Side-chain edits in a minibinder against the phosphatase KdsC

The target was KdsC, the bacterial 3-deoxy-D-manno-octulosonate 8-phosphate phosphatase, which helps make a sugar used in lipopolysaccharide.

Target sequence: MQSLKEKAKSIRLFILDVDGILTTGAIYHGSNGFEMRGFHIHDGLGIKLLQKAGITVAVISGKKSEPVEKRMRELNIQHAYLGHENKLPAYEELKQQLQLKDHEIAYMGDDLPDLPLLKRAGLSITVPGTPEVISQAVDFITKKKPGKGAVREVCDWLLEAQDRYQSVIQSYLV

The site consisted of exposed strands, together with neighboring loops and part of a helix. Nothing was measured experimentally: all structures and effects on binding were computational predictions. The binder was a 66-residue miniprotein, which the model initially could not place on the target with confidence.

Starting binder sequence: GPIEYAAVSVPVNGFLFIVLHPTSKADDDQEVKLSEAEVKEMEKDGDPDDVEIRRNVLEVLRLLAQ

Co-folded model of the target and the binder:
């Protein structure tokens, strides 16, 4: 049985759901087309640190939303599959495009649409409070809540497992 | 003309809220806001995490109204 640290060392691609992972799962709608989503700033820095370390970050979401598109642009996420209710084709396309194997991919998701990917990815991750069928199927459950640093926790852990976290810290001390 | 929308980023208390809202138009029906009832319903939730996020939403709405 391969340890979580050994699995984390192999990761070259981190794929995220949006709602319920990067957000709390709340989507705010008002009359006449108002829409809002809240993101946590610590998650944003975590993603940028992974990208600097050479780990690709991608998003697969069942919803297409301009707030999400803007966030992806702000984070320089070049692989965003939005409006994909069936996520498996997007996962396989991205895996083929980057020439990766399942054991090199981490997937973080929180509900049934994520289950096919959680079962295929080499490192599967969810957050507290997910359905039992999800929480029992994953390798790792974050301590931080969705939309409140859960993604940052995983980013830091991947960097630490790959022996890159200390150099990141030192780069901020100079 | 058609109503134009903009996605803007509003930082509040460690969160970055990204809001799609109308960008003011020539017509007097261009203003978009959450109703007072929607805001009050958000504040009734007793969950501390939900209350904090709802207060941040109110601050976002206040900043957008300026």
């Amino acid at each position: 049985m391969q340890s979580l640290k050994e699995k984390a060392k192999s990761i070259r691609l981190f794929i995220l759901d949006v709602d319920g992972i990067l957000t709390t799962g709340a989507i705010y709608h008002g009359s006449n087309g108002f829409e809002m989503r809240g993101f946590h700033i610590h998650d944003g820095l975590g993603i940028k640190l992974l990208q600097k370390a050479g780990i690709t970050v991608a998003v697969i979401s069942g919803k297409k939303s301009e707030p999400v598109e803007k966030r992806m642009r702000e984070l320089n996420i070049q692989h965003a599959y939005l409006g994909h209710e069936n996520k498996l084709p997007a996962y396989e396309e991205l895996k083929q495009q980057l020439q990766l194997k399942d054991h090199e991919i981490a997937y973080m998701g929180d509900d049934l649409p994520d289950l096919p990917l959680l079962k295929r990815a080499g490192l599967s991750i969810t957050v507290p409070g997910t359905p039992e069928v999800i929480s029992q199927a994953v390798d790792f459950i974050t301590k931080k809540k969705p939309g409140k640093g859960a993604v940052r926790e995983v980013c830091d852990w991947l960097l630490e497992a790959q022996d890159r976290y200390q150099s990141v810290i030192q780069s901020y001390l100079v | 003309g058609p109503i134009e929308y903009a996605a803007v980023s509003v930082p509040v208390n460690g969160f970055l809220f990204i809001v799609l809202h109308p960008t003011s138009k020539a017509d007097d029906d261009q203003e978009v806001k959450l109703s007072e009832a929607e805001v009050k319903e958000m504040e009734k939730d007793g969950d501390p995490d939900d209350v904090e996020i709802r207060r941040n939403v109110l601050e976002v709405l206040r900043l957008l109204a300026q």

On the target, the strands of the site ran from Y28 to H40, turning at N32 and G33, and the adjacent helix presented E66, P67, K70, R71 and E74. Each step made one edit to the best binder so far, called the reference, and was compared with it. The starting sequence was the first reference.

1. I18M replaced a branched side chain in the binder's second strand with a longer, flexible one. Without a reliable pose, I18 had no assignable partners. The variant was about level with the reference by the score and was not kept. Its placement was also uncertain, so contacts offered no explanation.

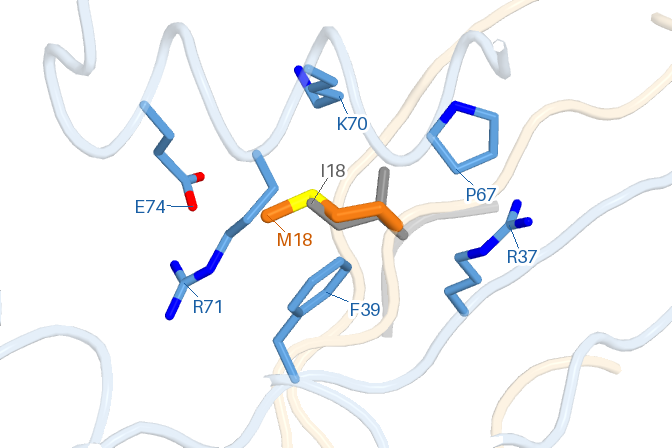
Binder edit I18M near target F39, P67 and R71, with the old side chain in gray, the new one in orange and target residues in blue. Only one of the repeated predictions is pictured each time, with dashes for its possible hydrogen bonds; a bond that most other predictions lack is treated as absent in the text.

2. F15R exchanged an aromatic ring in the second strand, whose contacts were likewise unknown, for a positive charge. The edit was computed to be unfavorable and was dropped. No dependable pose emerged, so the loss of a useful hydrophobic surface was only one possible reason.

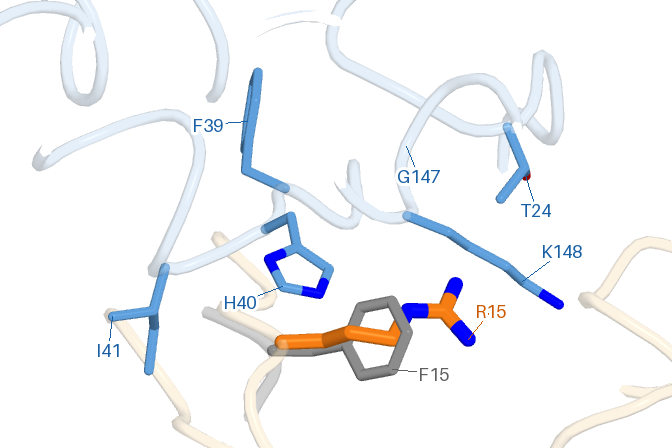
Binder edit F15R, with target F39, H40 and K148.

3. L34P put proline into the binder's first helix, in place of a leucine with no established contacts. By the model, binding was about as likely as before, and the reference stayed. Proline usually disturbs a helix, but with neither binder reliably docked, its effect on the interface could not be read.

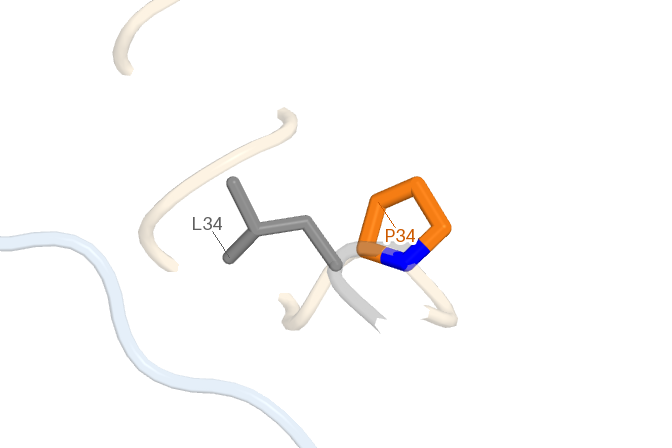
Binder edit L34P, with the old binder laid onto the new pose and no target residue close enough to draw.

4. H21W enlarged a ring in the second strand, where the histidine's partners were undefined. The edit was computed to be roughly neutral and was not carried forward. W21 lay against target F34, a plausible pairing of aromatic rings, although it brought no clear advantage.

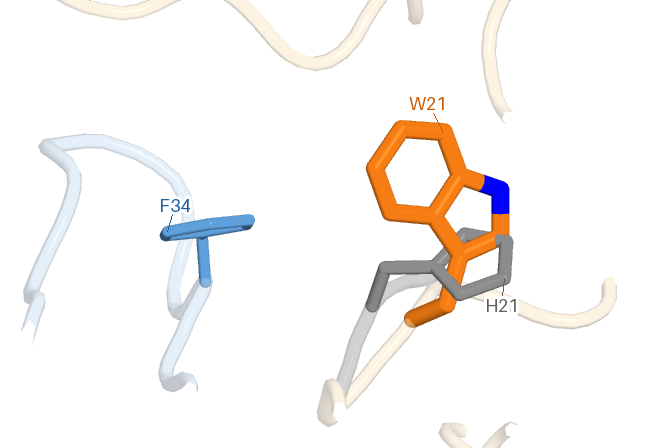
Binder edit H21W beside target F34.

5. A7E added a negative charge to the first strand, at an alanine with no assignable contacts. The score scarcely distinguished the two designs, so alanine stayed. E7 formed a salt bridge with target R73 and rested against K70, but also came near the target's acidic E66. Attraction and repulsion may have offset each other.

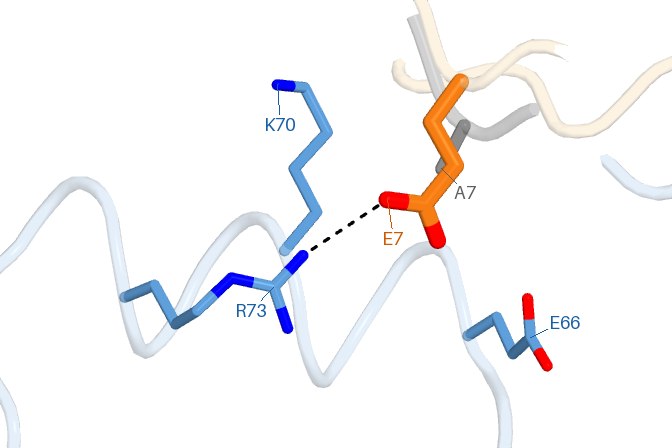
Binder edit A7E among target E66, K70 and R73.

6. I18T exchanged the second-strand isoleucine, still without defined partners, for a smaller branched residue bearing a hydroxyl. The variant was far superior by the score and became the reference. T18 made a backbone hydrogen bond with the backbone of target R37, packed against target F39, P67 and R71, and hydrogen-bonded to the backbone of P67. A compact side chain probably fitted between the target's strand and helix, allowing a strand pairing that the bulkier isoleucine and methionine hindered.

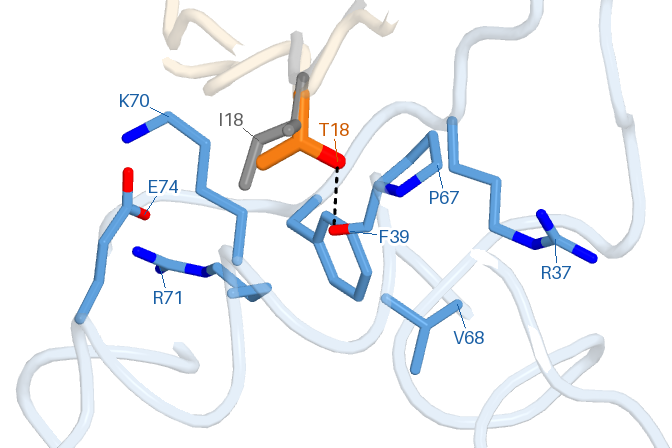
Binder edit I18T, with target R37, F39, P67 and R71.

7. D45N removed the charge from a binder loop residue that only grazed target G25 and A26. By the model, this variant was far less likely to bind, and D45 was retained. The complex no longer had a reliable pose. Such faint contacts did not explain so large a loss; perhaps the aspartate supported the binder's own loop shape or charge balance.

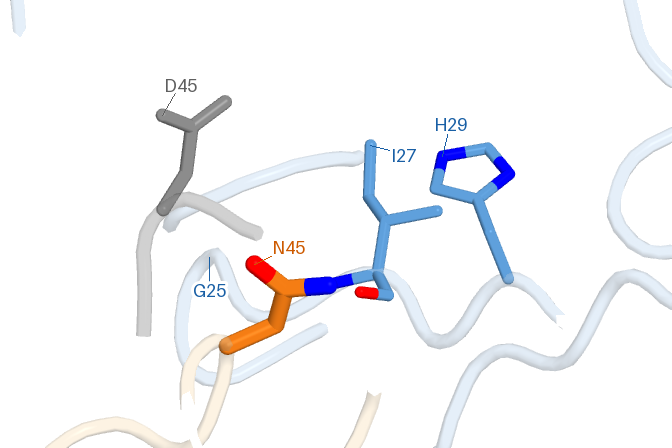
Binder edit D45N near target G25, I27 and H29, with the variant laid onto the earlier design's pose.

8. D28I placed a hydrophobic side chain in the first helix, where aspartate had made no consistent contact with the target. The edit was computed to be favorable and joined I18T in the reference. I28 packed against target F34, and covering that ring probably helped. Elsewhere, binder F15 gained contact with target F39, while binder D27 and E31 gained hydrogen bonds to target N32 and Y28, respectively. Binder I3, F15 and L16 lost their respective contacts with target N32, K148 and R71, suggesting that the interface had resettled.

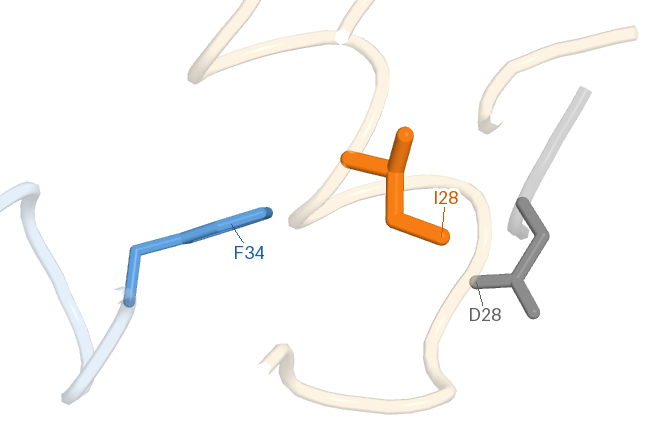
Binder edit D28I beside target F34, with the old binder laid onto the new pose.

9. D27L replaced the neighboring aspartate, which hydrogen-bonded to target N32. Binding became more likely, by the model, and the edit was carried forward. L27 packed against N32 in place of the hydrogen bond. An exposed hydrogen bond competes with water and may have been worth little, whereas leucine offered nonpolar surface and a greater preference for a helix.

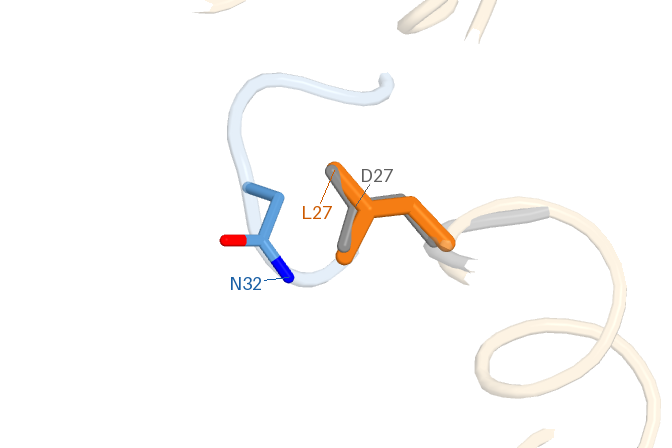
Binder edit D27L next to target N32.

10. S35V changed a first-helix serine that lightly brushed target Y28. The result was comparable to the reference by the score and was not adopted. V35 packed against Y28, and binder P22 gained contact with target N32. The added packing seemingly counted for little, or was offset by valine's modest fit to a helix.

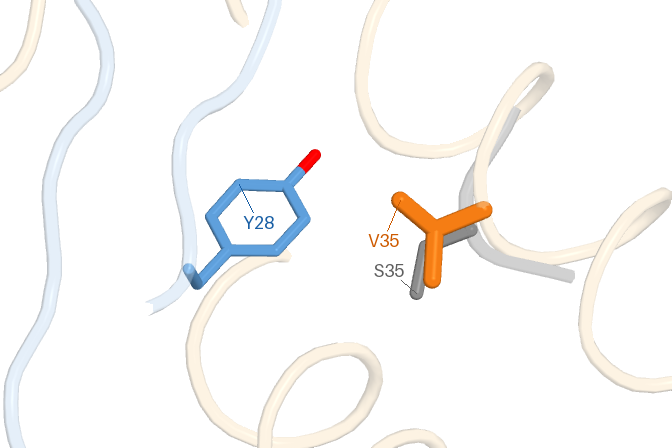
Binder edit S35V next to target Y28.

11. V60W greatly enlarged a residue of the second helix that rested on target M36. The edit was computed to be strongly unfavorable, and valine stayed. W60 still touched M36, but binder F15, I53 and L61 lost their packing against target F39, A26 and M36, respectively. New contacts from binder L16 to target R71 and from binder Q30 to target N32 did not compensate. The large ring probably wedged the helix away from a surface that valine had fitted closely.

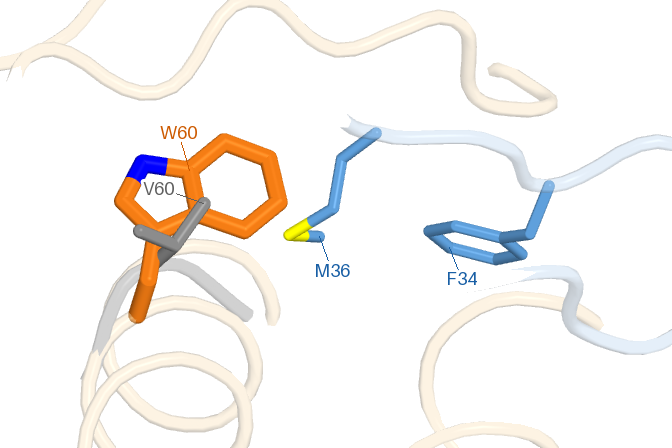
Binder edit V60W, with target F34 and M36.

12. E31F replaced a first-helix glutamate that hydrogen-bonded to target Y28 and S31, including the S31 backbone, and packed against target Y28, G30 and F34. By the score, the variant was far inferior, and it was discarded. F31 touched S31 and F34 but made none of those hydrogen bonds. Binder L27 and I28 also lost their contacts with target N32 and F34, although binder I3 and V19 gained contacts with those residues. The glutamate probably located this helix through polar interactions that a phenyl ring could not supply.

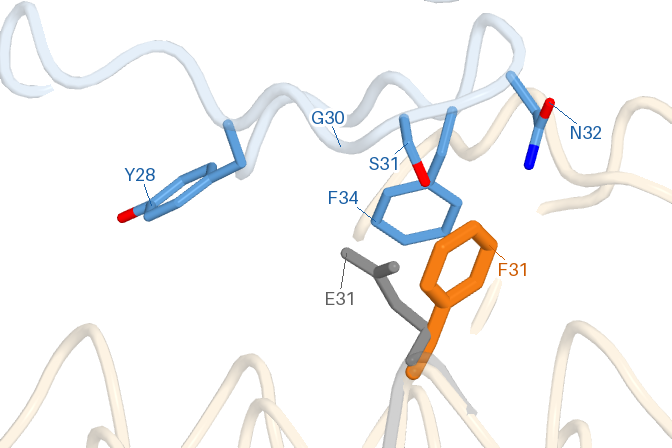
Binder edit E31F among target Y28, S31, N32 and F34.

13. L20R altered a second-strand residue that paired through its backbone with target E35 and lay against target E66 and P67. The model found binding neither clearly more nor less likely, and leucine remained. R20 preserved those contacts, adding a salt bridge with E66 and a hydrogen bond to the backbone of target G33. The cost of ordering and dehydrating arginine may have cancelled these gains.

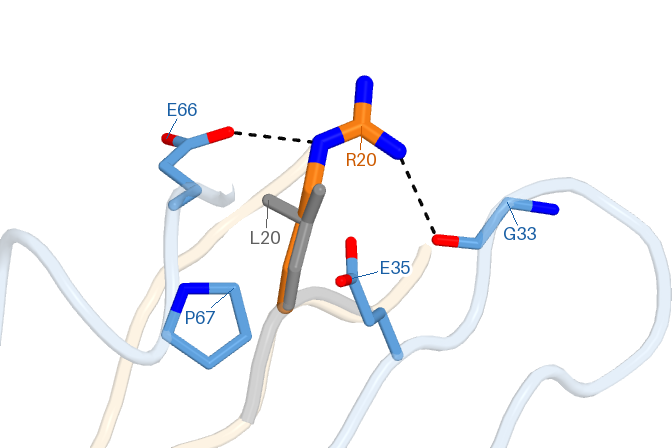
Binder edit L20R, with target G33, E35, E66 and P67.

14. L27M substituted methionine for the first-helix leucine that leaned on target N32. This was computed to make little difference, and L27 was kept. M27 touched the same residue, suggesting that either nonpolar, helix-favoring side chain could serve here.

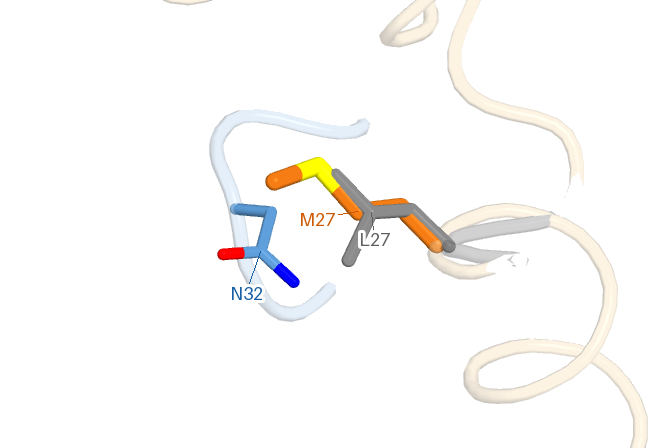
Binder edit L27M beside target N32.

15. F15V shrank the second-strand residue that lay across target F39 and H40. The two designs were about equal by the score, leaving the reference unchanged. V15 packed against target G38 and F39, while binder L16 reached target R71 and binder P22 reached target N32. The ring thus appeared dispensable. Hydrophobic character may have mattered more, although the unfavorable arginine had been tried only in the starting binder.

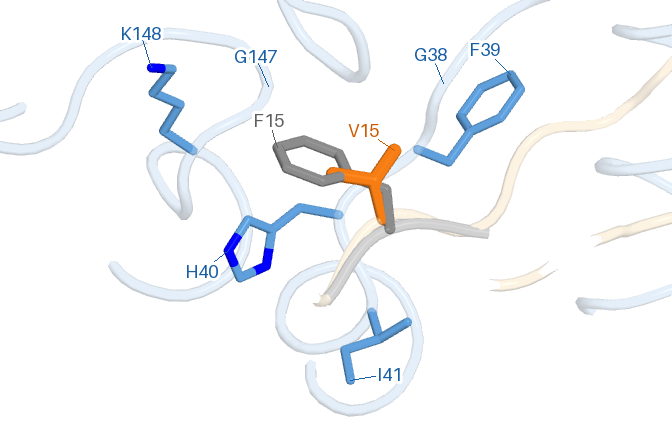
Binder edit F15V near target G38, F39 and H40.

16. L16R introduced a positive charge at a second-strand position whose backbone paired with that of target F39. The variant was about as likely to bind, by the model, and was not retained. R16 kept the backbone hydrogen bond and packed against target R71, bringing like charges together. Any repulsion may have been softened by water or balanced by the packing.

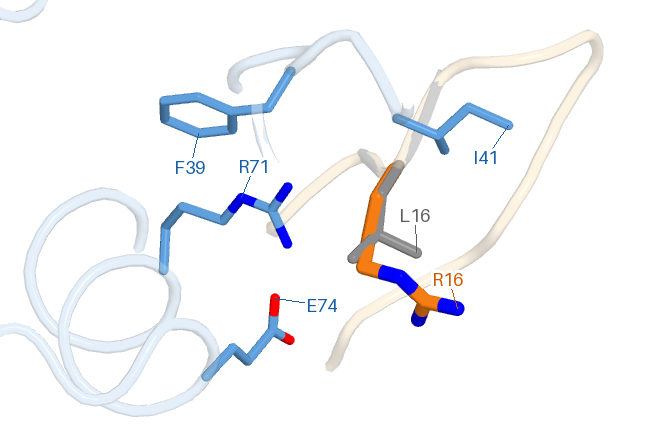
Binder edit L16R, with target F39, I41, R71 and E74.

17. L16H replaced the same leucine, with its backbone bond to target F39, by a polar ring. The edit was computed to be essentially neutral, so leucine again stayed. H16 maintained that bond and touched target I41 and R71. With three different side chains faring alike, this position probably contributed mainly through its backbone.

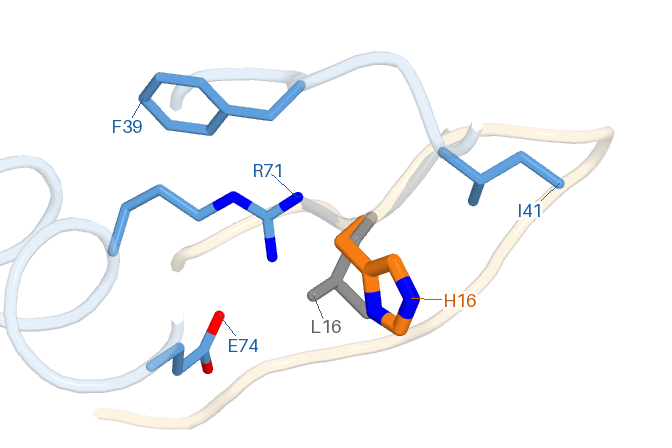
Binder edit L16H near target F39, I41 and R71.

18. T18V swapped threonine's hydroxyl for a methyl group. T18 had paired with the backbone of target R37, packed against target F39, P67 and R71, and hydrogen-bonded to the P67 backbone. The score showed no clear difference, and threonine was kept. V18 lost the bond to P67 but preserved the strand pairing and packing, and both it and binder A7 gained contact with target K70. Small size and branched shape, more than the hydroxyl, therefore seemed to explain the gain in step 6.

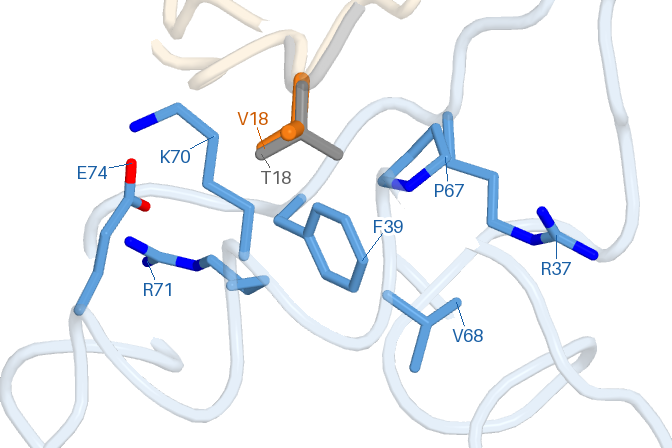
Binder edit T18V, with target R37, F39, P67, K70 and R71.

The best design overall was the reference established in step 9, carrying I18T/D27L/D28I. It was far superior to the starting binder by the score, and its interface was predicted with confidence.

Final binder sequence: GPIEYAAVSVPVNGFLFTVLHPTSKALIDQEVKLSEAEVKEMEKDGDPDDVEIRRNVLEVLRLLAQ

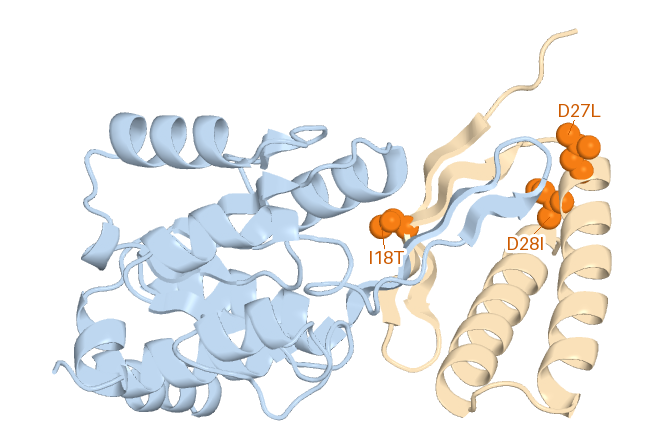
The whole final complex, with the target in pale blue, the binder in pale orange and the side chains of I18T/D27L/D28I as orange spheres.

The predictions favored a binder whose second strand paired with the target's strand, through backbone hydrogen bonds from binder G14, L16, T18 and L20 to target I41, F39, R37 and E35, respectively. Binder position 18 needed a small branched side chain, threonine or valine, in preference to isoleucine or methionine. Position 15 accepted hydrophobic phenylalanine or valine, with arginine disfavored in the starting binder. Positions 16 and 20 tolerated charge without benefiting from it.

On the binder's helices, the predictions favored leucine or methionine at 27 against target N32, isoleucine at 28 against target F34, hydrogen-bonding glutamate at 31 toward target Y28 and S31, and compact valine at 60 against target M36. In the final model, binder V57 and L61 also covered target M36, and binder D49 and E52 formed salt bridges with target K148, though no edit tested these positions. The choices to avoid, by the model, were aspartate at binder 27 or 28, phenylalanine at 31, bulky tryptophan at 60, and asparagine in place of the loop residue D45.